# Substitutions in a nanobody against a Cro/C1-type HTH protein

The target was a Cro/C1-type helix-turn-helix (HTH) DNA-binding domain-containing protein from Sphingomonas, or possibly one domain of it. Its site combined hydrophobic and charged side chains on helices and adjoining loops.

Target sequence: MTAPLRPLPRLKQLAREINVTVPTLARVIGRSETYFRKRWNADTYLLDLPGEEIETLARFFGVPASELGG

Starting nanobody (VHH) sequence: QVQLQESGGGLVQAGGSLRLSCAASGSISSDYIMGWYRQAPGKEREFVAAIFSDGRIFYADSVKGRFTISRDNAKNTVYLQMNSLKPEDTAVYYCAVIDYGDPPGRYWGQGTQVTVSS

Here is the predicted structure of the unmutated complex.
């Protein structure tokens, strides 16, 4: 087991560490806030986004895409 | 590795402007992000602005419309133009580089103080 947090909790941890907001992250992946907030508020540990969007978030935070489910 | 040197911080009255610079030395690949973060006393570090090597730019909501990030690729230098400064912008501002080369790397500067007086 190489990752201690599942994708969605990990994303939330990363966002908290640099105090970046959901609207900003939606813009990072080129989606509406409504689209991204639905994934952000999902009752799941997974991050339900296409691989390209997961990769873009991983690049933004400077982590391997695998940490976010990529 | 990569070393980052911030400059341009200082004391300014509210409503004023400052321009921060961050020069990167060392080897950086063609695939990177440069950005600015800030940390006020007693608070966690906060994302301010980032520019991707492909030209995409992102801002925190609190600074959008007031701050402008830009870069000079020939000098590996990123700039942050800060207009309409407010006391709540008071913080140590850090430059960061995320290099997606081989090997990948994340680098932080030592920070430059920005103080906005009312």
């Amino acid at each position: 087991m190489t990752a201690p947090l599942r994708p969605l909790p990990r994303l939330k941890q990363l966002a908290r560490e640099i105090n970046v907001t959901v609207p900003t992250l939606a813009r990072v992946i080129g989606r509406s806030e409504t689209y991204f907030r639905k994934r952000w508020n999902a009752d799941t540990y997974l991050l339900d986004l296409p691989g390209e969007e997961i990769e873009t978030l991983a690049r933004f935070f400077g982590v391997p895409a695998s940490e976010l489910g990529g | 590795q990569v070393q980052l040197q911030e400059s341009g911080g200082g004391l300014v009255q509210a409503g004023g402007s400052l321009r921060l610079s961050c020069a990167a030395s060392g080897s950086i690949s063609s695939d990177y992000i440069m950005g600015w973060y800030r940390q006020a006393p007693g608070k966690e570090r906060e994302f301010v602005a980032a520019i991707f090597s492909d030209g995409r730019i992102f801002y925190a909501d609190s600074v959008k419309g007031r701050f402008t990030i830009s870069r000079d690729n020939a000098k590996n230098t990123v700039y942050l133009q800060m207009n309409s400064l407010k006391p709540e912008d008071t913080a140590v501002y850090y430059c960061a580089v995320i290099d997606y080369g081989d090997p990948p790397g994340r680098y932080w500067g030592q920070g430059t103080q920005v103080t906005v007086s009312s």

Numbering runs sequentially along each chain and follows no antibody scheme. All structures, gains, losses and neutral effects described here were computed rather than measured.

In the starting model, the binder's framework residue F47 lay against target V20, T24 and F60 and shared a backbone hydrogen bond with target I18. Binder D31 and D61 formed salt bridges with target R59 and R27, respectively. Each mutant was made from, and compared with, the best design so far, called the incumbent.

## 1. I98E

Binder I98, in CDR3, rested against target G62. According to the prediction, the I98E mutant bound worse than the incumbent, which was retained. No reliable pose emerged, perhaps because a carboxylate was costly to shield from water beside the target's loop.

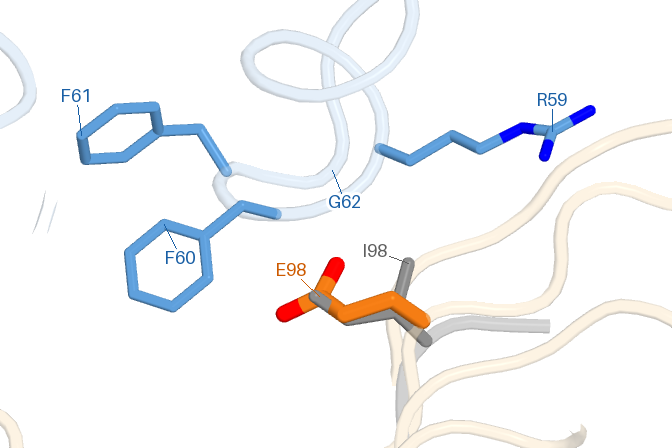
I98E near target R59, F60, F61 and G62, with the old side chain gray, the new one orange and target residues blue. In every panel, a dashed line is a polar contact in that particular model; only those that persist from model to model count as bonds in the text.

## 2. Y100K

Binder Y100, also in CDR3, lay against target R59 and hydrogen-bonded to its backbone. Once Y100K was introduced, the modelled interaction weakened, and the substitution was dropped. The mutant could not be placed with confidence. Losing the ring and bringing a positive charge near an arginine may both have contributed.

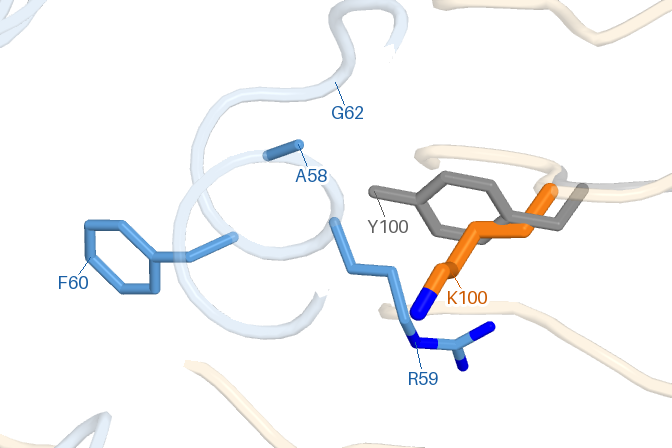
Y100K laid onto the earlier design's pose, near target A58, R59, F60 and G62.

## 3. Y100R

Arginine replaced the same tyrosine beside target R59. With Y100R in place, the binder was predicted to underperform the incumbent, so tyrosine stayed. The pose was uncertain, but a flat, charged guanidinium group apparently could not stand in for the phenol.

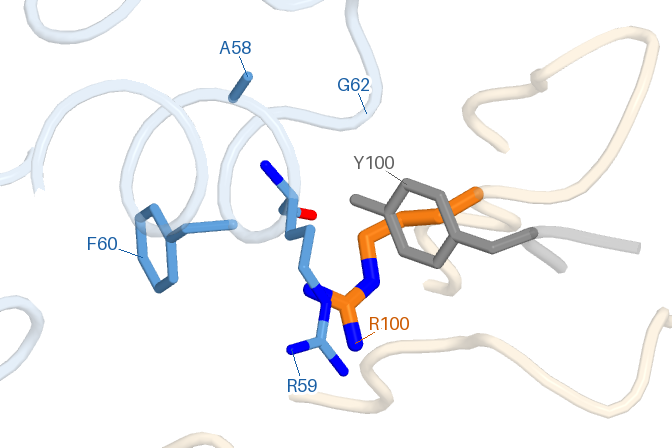
Y100R beside target A58, R59, F60 and G62.

## 4. I98Q

Glutamine replaced the CDR3 isoleucine that touched target G62. In this binder, I98Q did not appreciably alter predicted binding, and the incumbent stood. Glutamine kept the G62 contact. Because it resembles glutamate in shape, charge was the likelier cause of the I98E result.

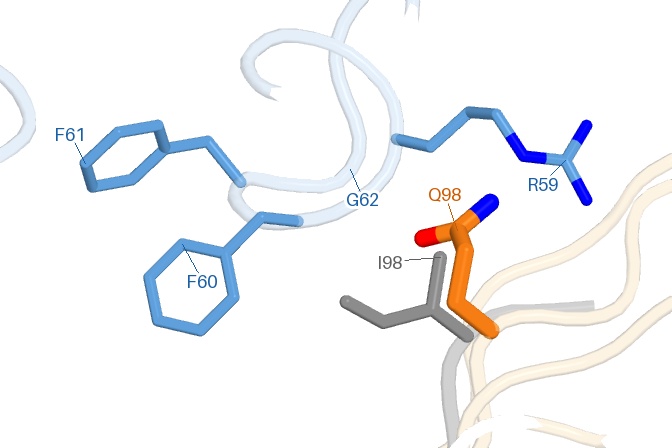
I98Q beside target R59, F60, F61 and G62.

## 5. F58Y

Binder F58, in CDR2, sat against target R27 and V28. The F58Y mutant was predicted to bind worse than the incumbent and was set aside. It gave no dependable pose. The added hydroxyl may have lacked room or a hydrogen-bonding partner.

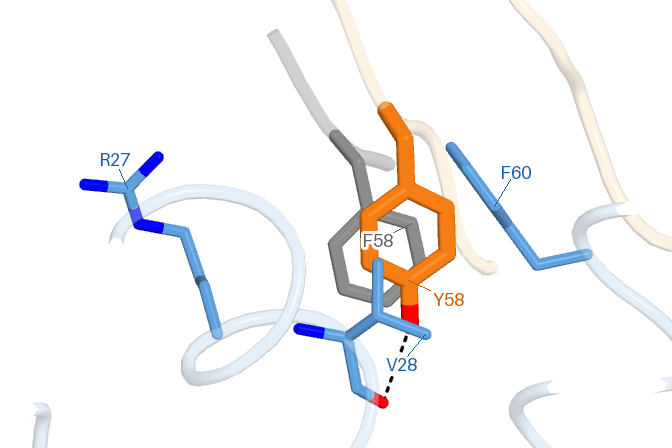
F58Y with target R27, V28 and F60.

## 6. R106L

Binder R106, in CDR3, only grazed target F61, G62 and V63. Once R106L was introduced, the computed interaction weakened, so arginine was kept. The mutant's placement was unresolved, and the faint original contacts did not explain the loss.

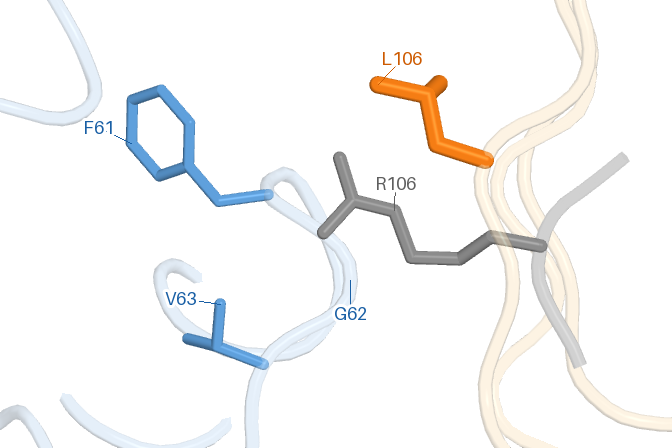
R106L near target F61, G62 and V63.

## 7. F58D

Aspartate replaced the binder ring that covered target R27 and V28. With F58D in place, the modelled binder underperformed the incumbent and was discarded. No trustworthy pose was found. Aspartate can pair with arginine, but that possibility apparently did not compensate for the lost hydrophobic surface.

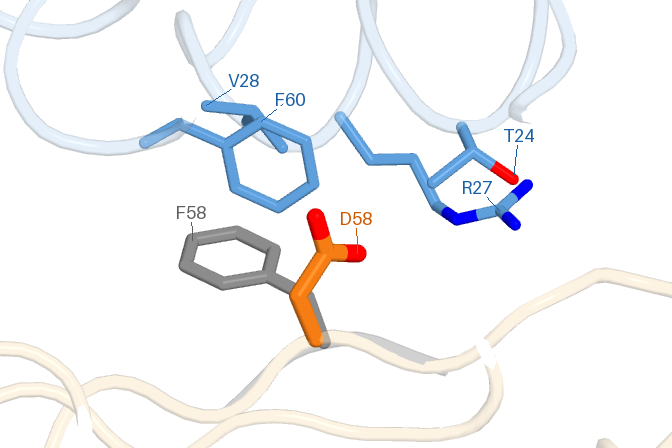
F58D laid onto the earlier design's pose, with target T24, R27, V28 and F60.

## 8. G101R

Binder G101, in CDR3, had no consistent contact with the target. In this binder, G101R greatly boosted predicted binding, and the mutant became the incumbent.

The arginine made no lasting target contact either, but its neighbours gained some. Binder Y100 now touched target A58 and hydrogen-bonded to E55, while binder P104 met target G62 and V63. Glycine allows unusual backbone freedom, so replacing it may have favored a loop shape that fitted the site.

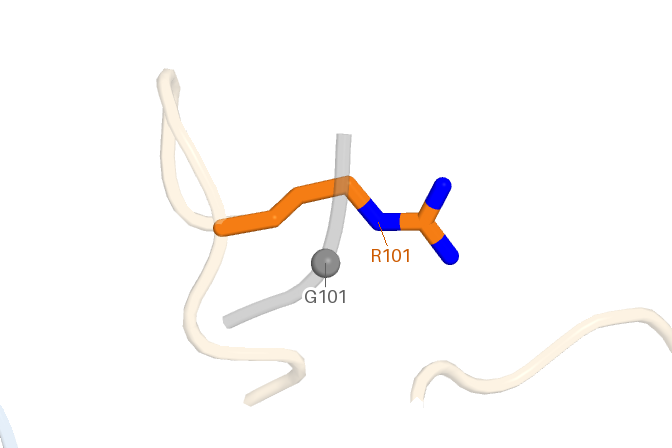
G101R with the old binder laid onto the new pose and no target residue close enough to draw.

## 9. I98W

In the new incumbent, binder I98 still touched target G62. According to the prediction, the I98W mutant bound far worse, and it was rejected. Its pose could not be established. Since glutamine had been tolerated, the bulky indole was plausibly too large for this position.

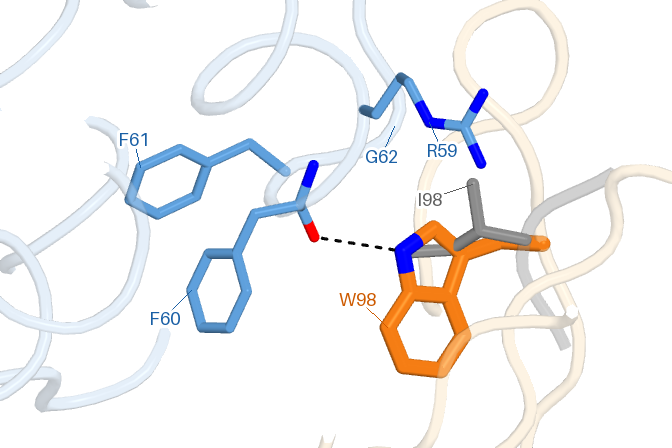
I98W near target R59, F60, F61 and G62.

## 10. Y100L

Binder Y100 hydrogen-bonded to target E55 and leaned on A58 and R59. Once Y100L was introduced, the predicted interaction weakened sharply, leaving the incumbent unchanged. There was no reliable pose. Leucine is hydrophobic but lacks both the flat ring and the hydroxyl, either of which may have mattered.

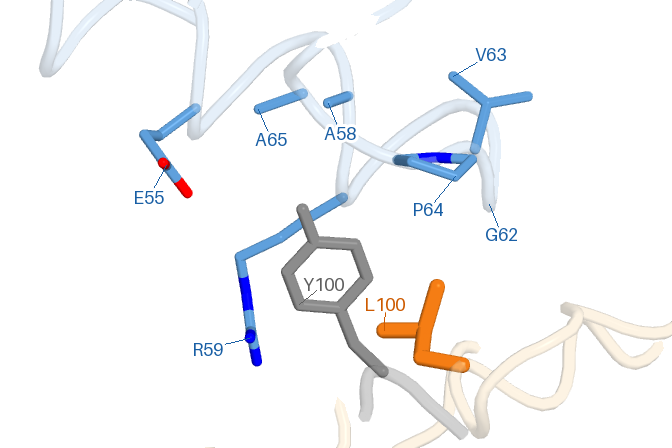
Y100L among target residues including E55, A58 and R59.

## 11. F58H

Histidine replaced binder F58 at its contact with target R27 and V28. With F58H in place, the binder was predicted to fall far short of the incumbent, which was retained. Its placement was doubtful. The smaller, more polar ring probably suited valine and the arginine's hydrocarbon stem less well.

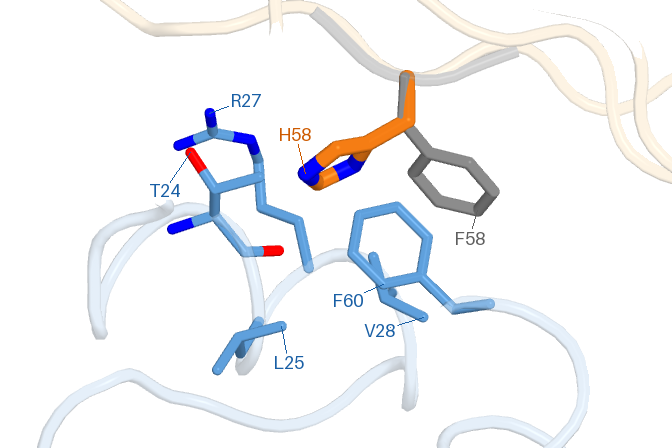
F58H laid onto the earlier design's pose, near target T24, L25, R27, V28 and F60.

## 12. F58M

Methionine took the place of the same ring beside target R27 and V28. In this binder, F58M greatly reduced computed binding and was not kept. No convincing pose emerged. Hydrophobicity alone seemed insufficient, suggesting a need for phenylalanine's rigid, flat shape.

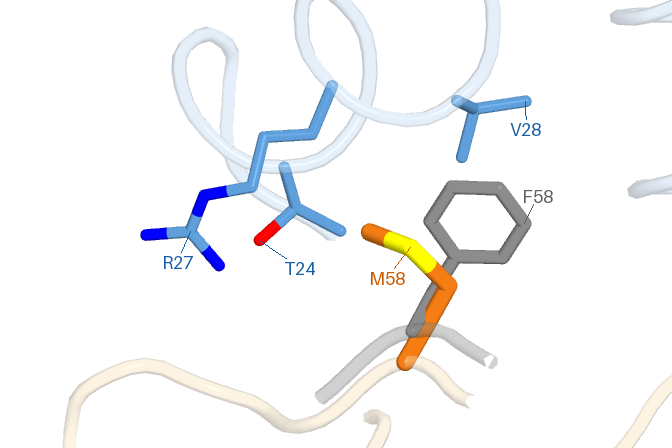
F58M beside target T24, R27 and V28.

## 13. R106N

By this stage, binder R106 hydrogen-bonded to the backbone of target F61 and touched G62. The R106N mutant was predicted to bind far worse than the incumbent and was dropped.

Asparagine bonded to the target's G62 backbone instead. Binder Y100 lost target A58, and binder P104 lost target G62 and V63, undoing the packing gained with G101R. Together with R106L, this suggested that arginine's reach or charge helped position CDR3.

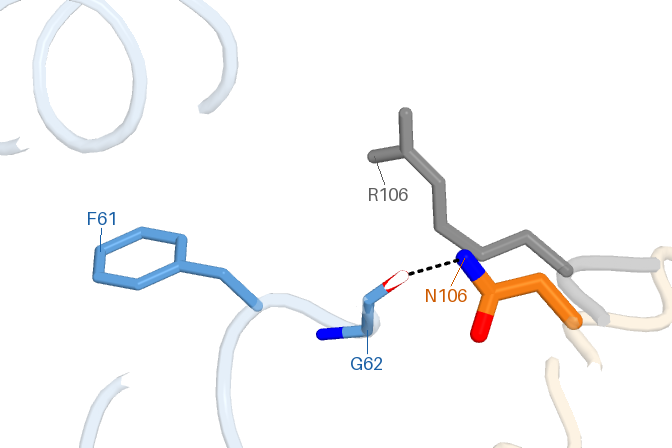
R106N with target F61 and G62.

## 14. Y100P

Proline replaced the binder tyrosine that engaged target E55, A58 and R59. Once Y100P was introduced, the modelled interaction weakened, and the incumbent remained. Proline still touched R59 but lost the E55 hydrogen bond and the A58 contact, probably because it was short and had no hydroxyl.

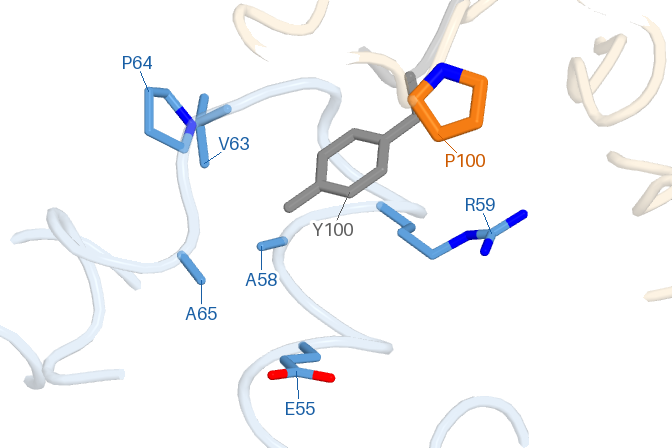
Y100P among target residues including E55, A58 and R59.

## 15. F58W

A larger aromatic group replaced binder F58 against target R27 and V28. With F58W in place, predicted binding fell far below the incumbent's, so phenylalanine stayed. The pose was undetermined, but the fused rings may have exceeded the available space.

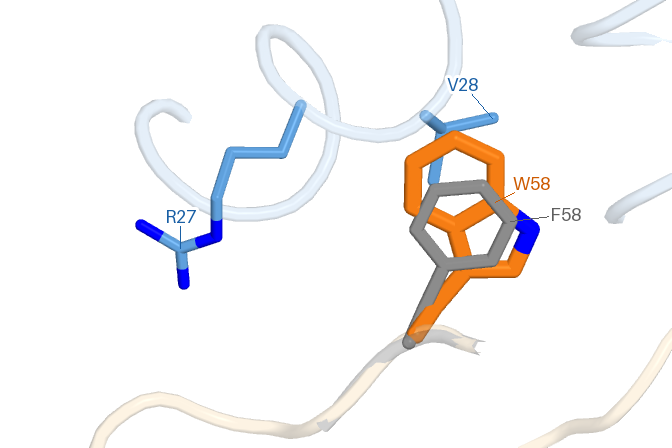
F58W next to target R27 and V28.

## 16. F58D

Aspartate was tried again at the contact with target R27 and V28, now in the G101R background. In this binder, F58D greatly reduced predicted binding and was discarded. Again no dependable pose emerged. The improved CDR3 apparently could not offset losing the CDR2 ring.

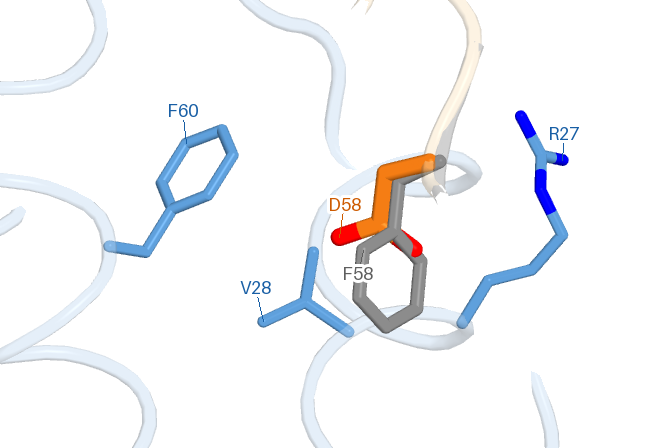
F58D laid onto the earlier design's pose, beside target R27, V28 and F60.

## 17. I33T

Binder I33, in CDR1, rested against target R59. According to the prediction, the I33T mutant bound far better than the incumbent, and it took over that role.

Threonine hydrogen-bonded to the backbone of target R59. Binder F52 gained contacts with target T56 and R59, and binder Y100 gained a hydrogen bond to R59, while binder I98 and P104 lost touch with target G62. The smaller, hydroxyl-bearing side chain probably satisfied a backbone polar group and let the surrounding loops settle around the arginine.

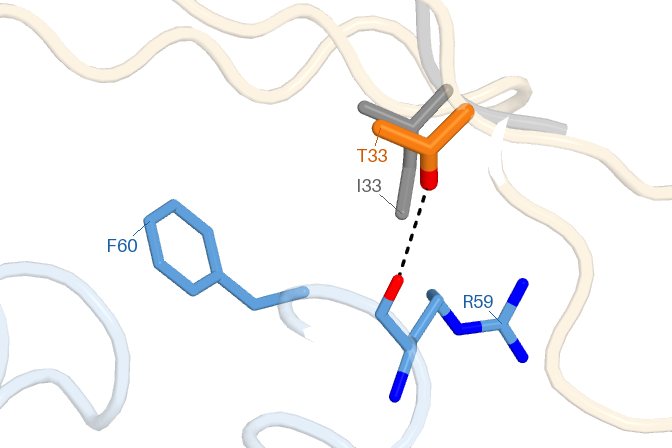
I33T beside target R59 and F60.

## The resulting design

The best design overall was G101R+I33T, which was predicted to bind far better than the starting nanobody, with a confidently modelled interface.

Final sequence: QVQLQESGGGLVQAGGSLRLSCAASGSISSDYTMGWYRQAPGKEREFVAAIFSDGRIFYADSVKGRFTISRDNAKNTVYLQMNSLKPEDTAVYYCAVIDYRDPPGRYWGQGTQVTVSS

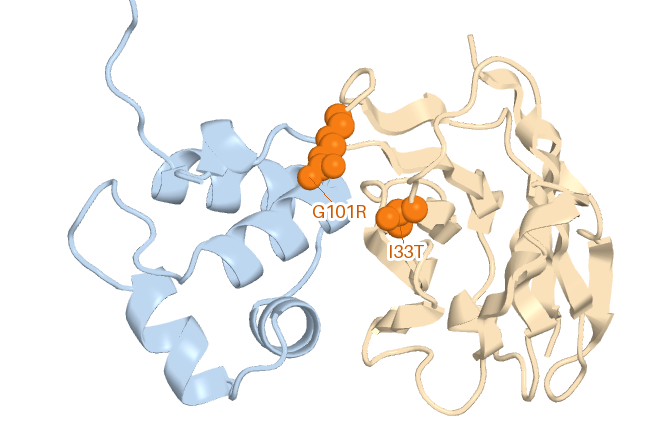
The whole final complex, with the target pale blue, the binder pale orange and the G101R+I33T side chains as orange spheres.

## What this target wants from a binder

The predictions favored surrounding target R59 with an acid at binder position 31, a small hydrogen-bonding threonine at 33, and aromatic rings at 52 and 100. Tyrosine at 100 outperformed lysine, arginine, leucine and proline. Against target R27 and V28, they favored phenylalanine at binder position 58 over every alternative tried, including other aromatics. Binder F47 and D61 also contributed contacts, although, like D31 and F52, they were never varied.

In CDR3, the predictions favored arginine over glycine at 101, probably for its effect on loop shape. They also favored keeping binder R106, which in the final model formed a salt bridge with target E17 and lay against F61. Binder position 98 accepted a neutral, medium-sized side chain, either isoleucine or glutamine. The changes to avoid, on these predictions, were negative charge or great bulk at 98, shorter uncharged residues at 106, and replacement of F58 or Y100.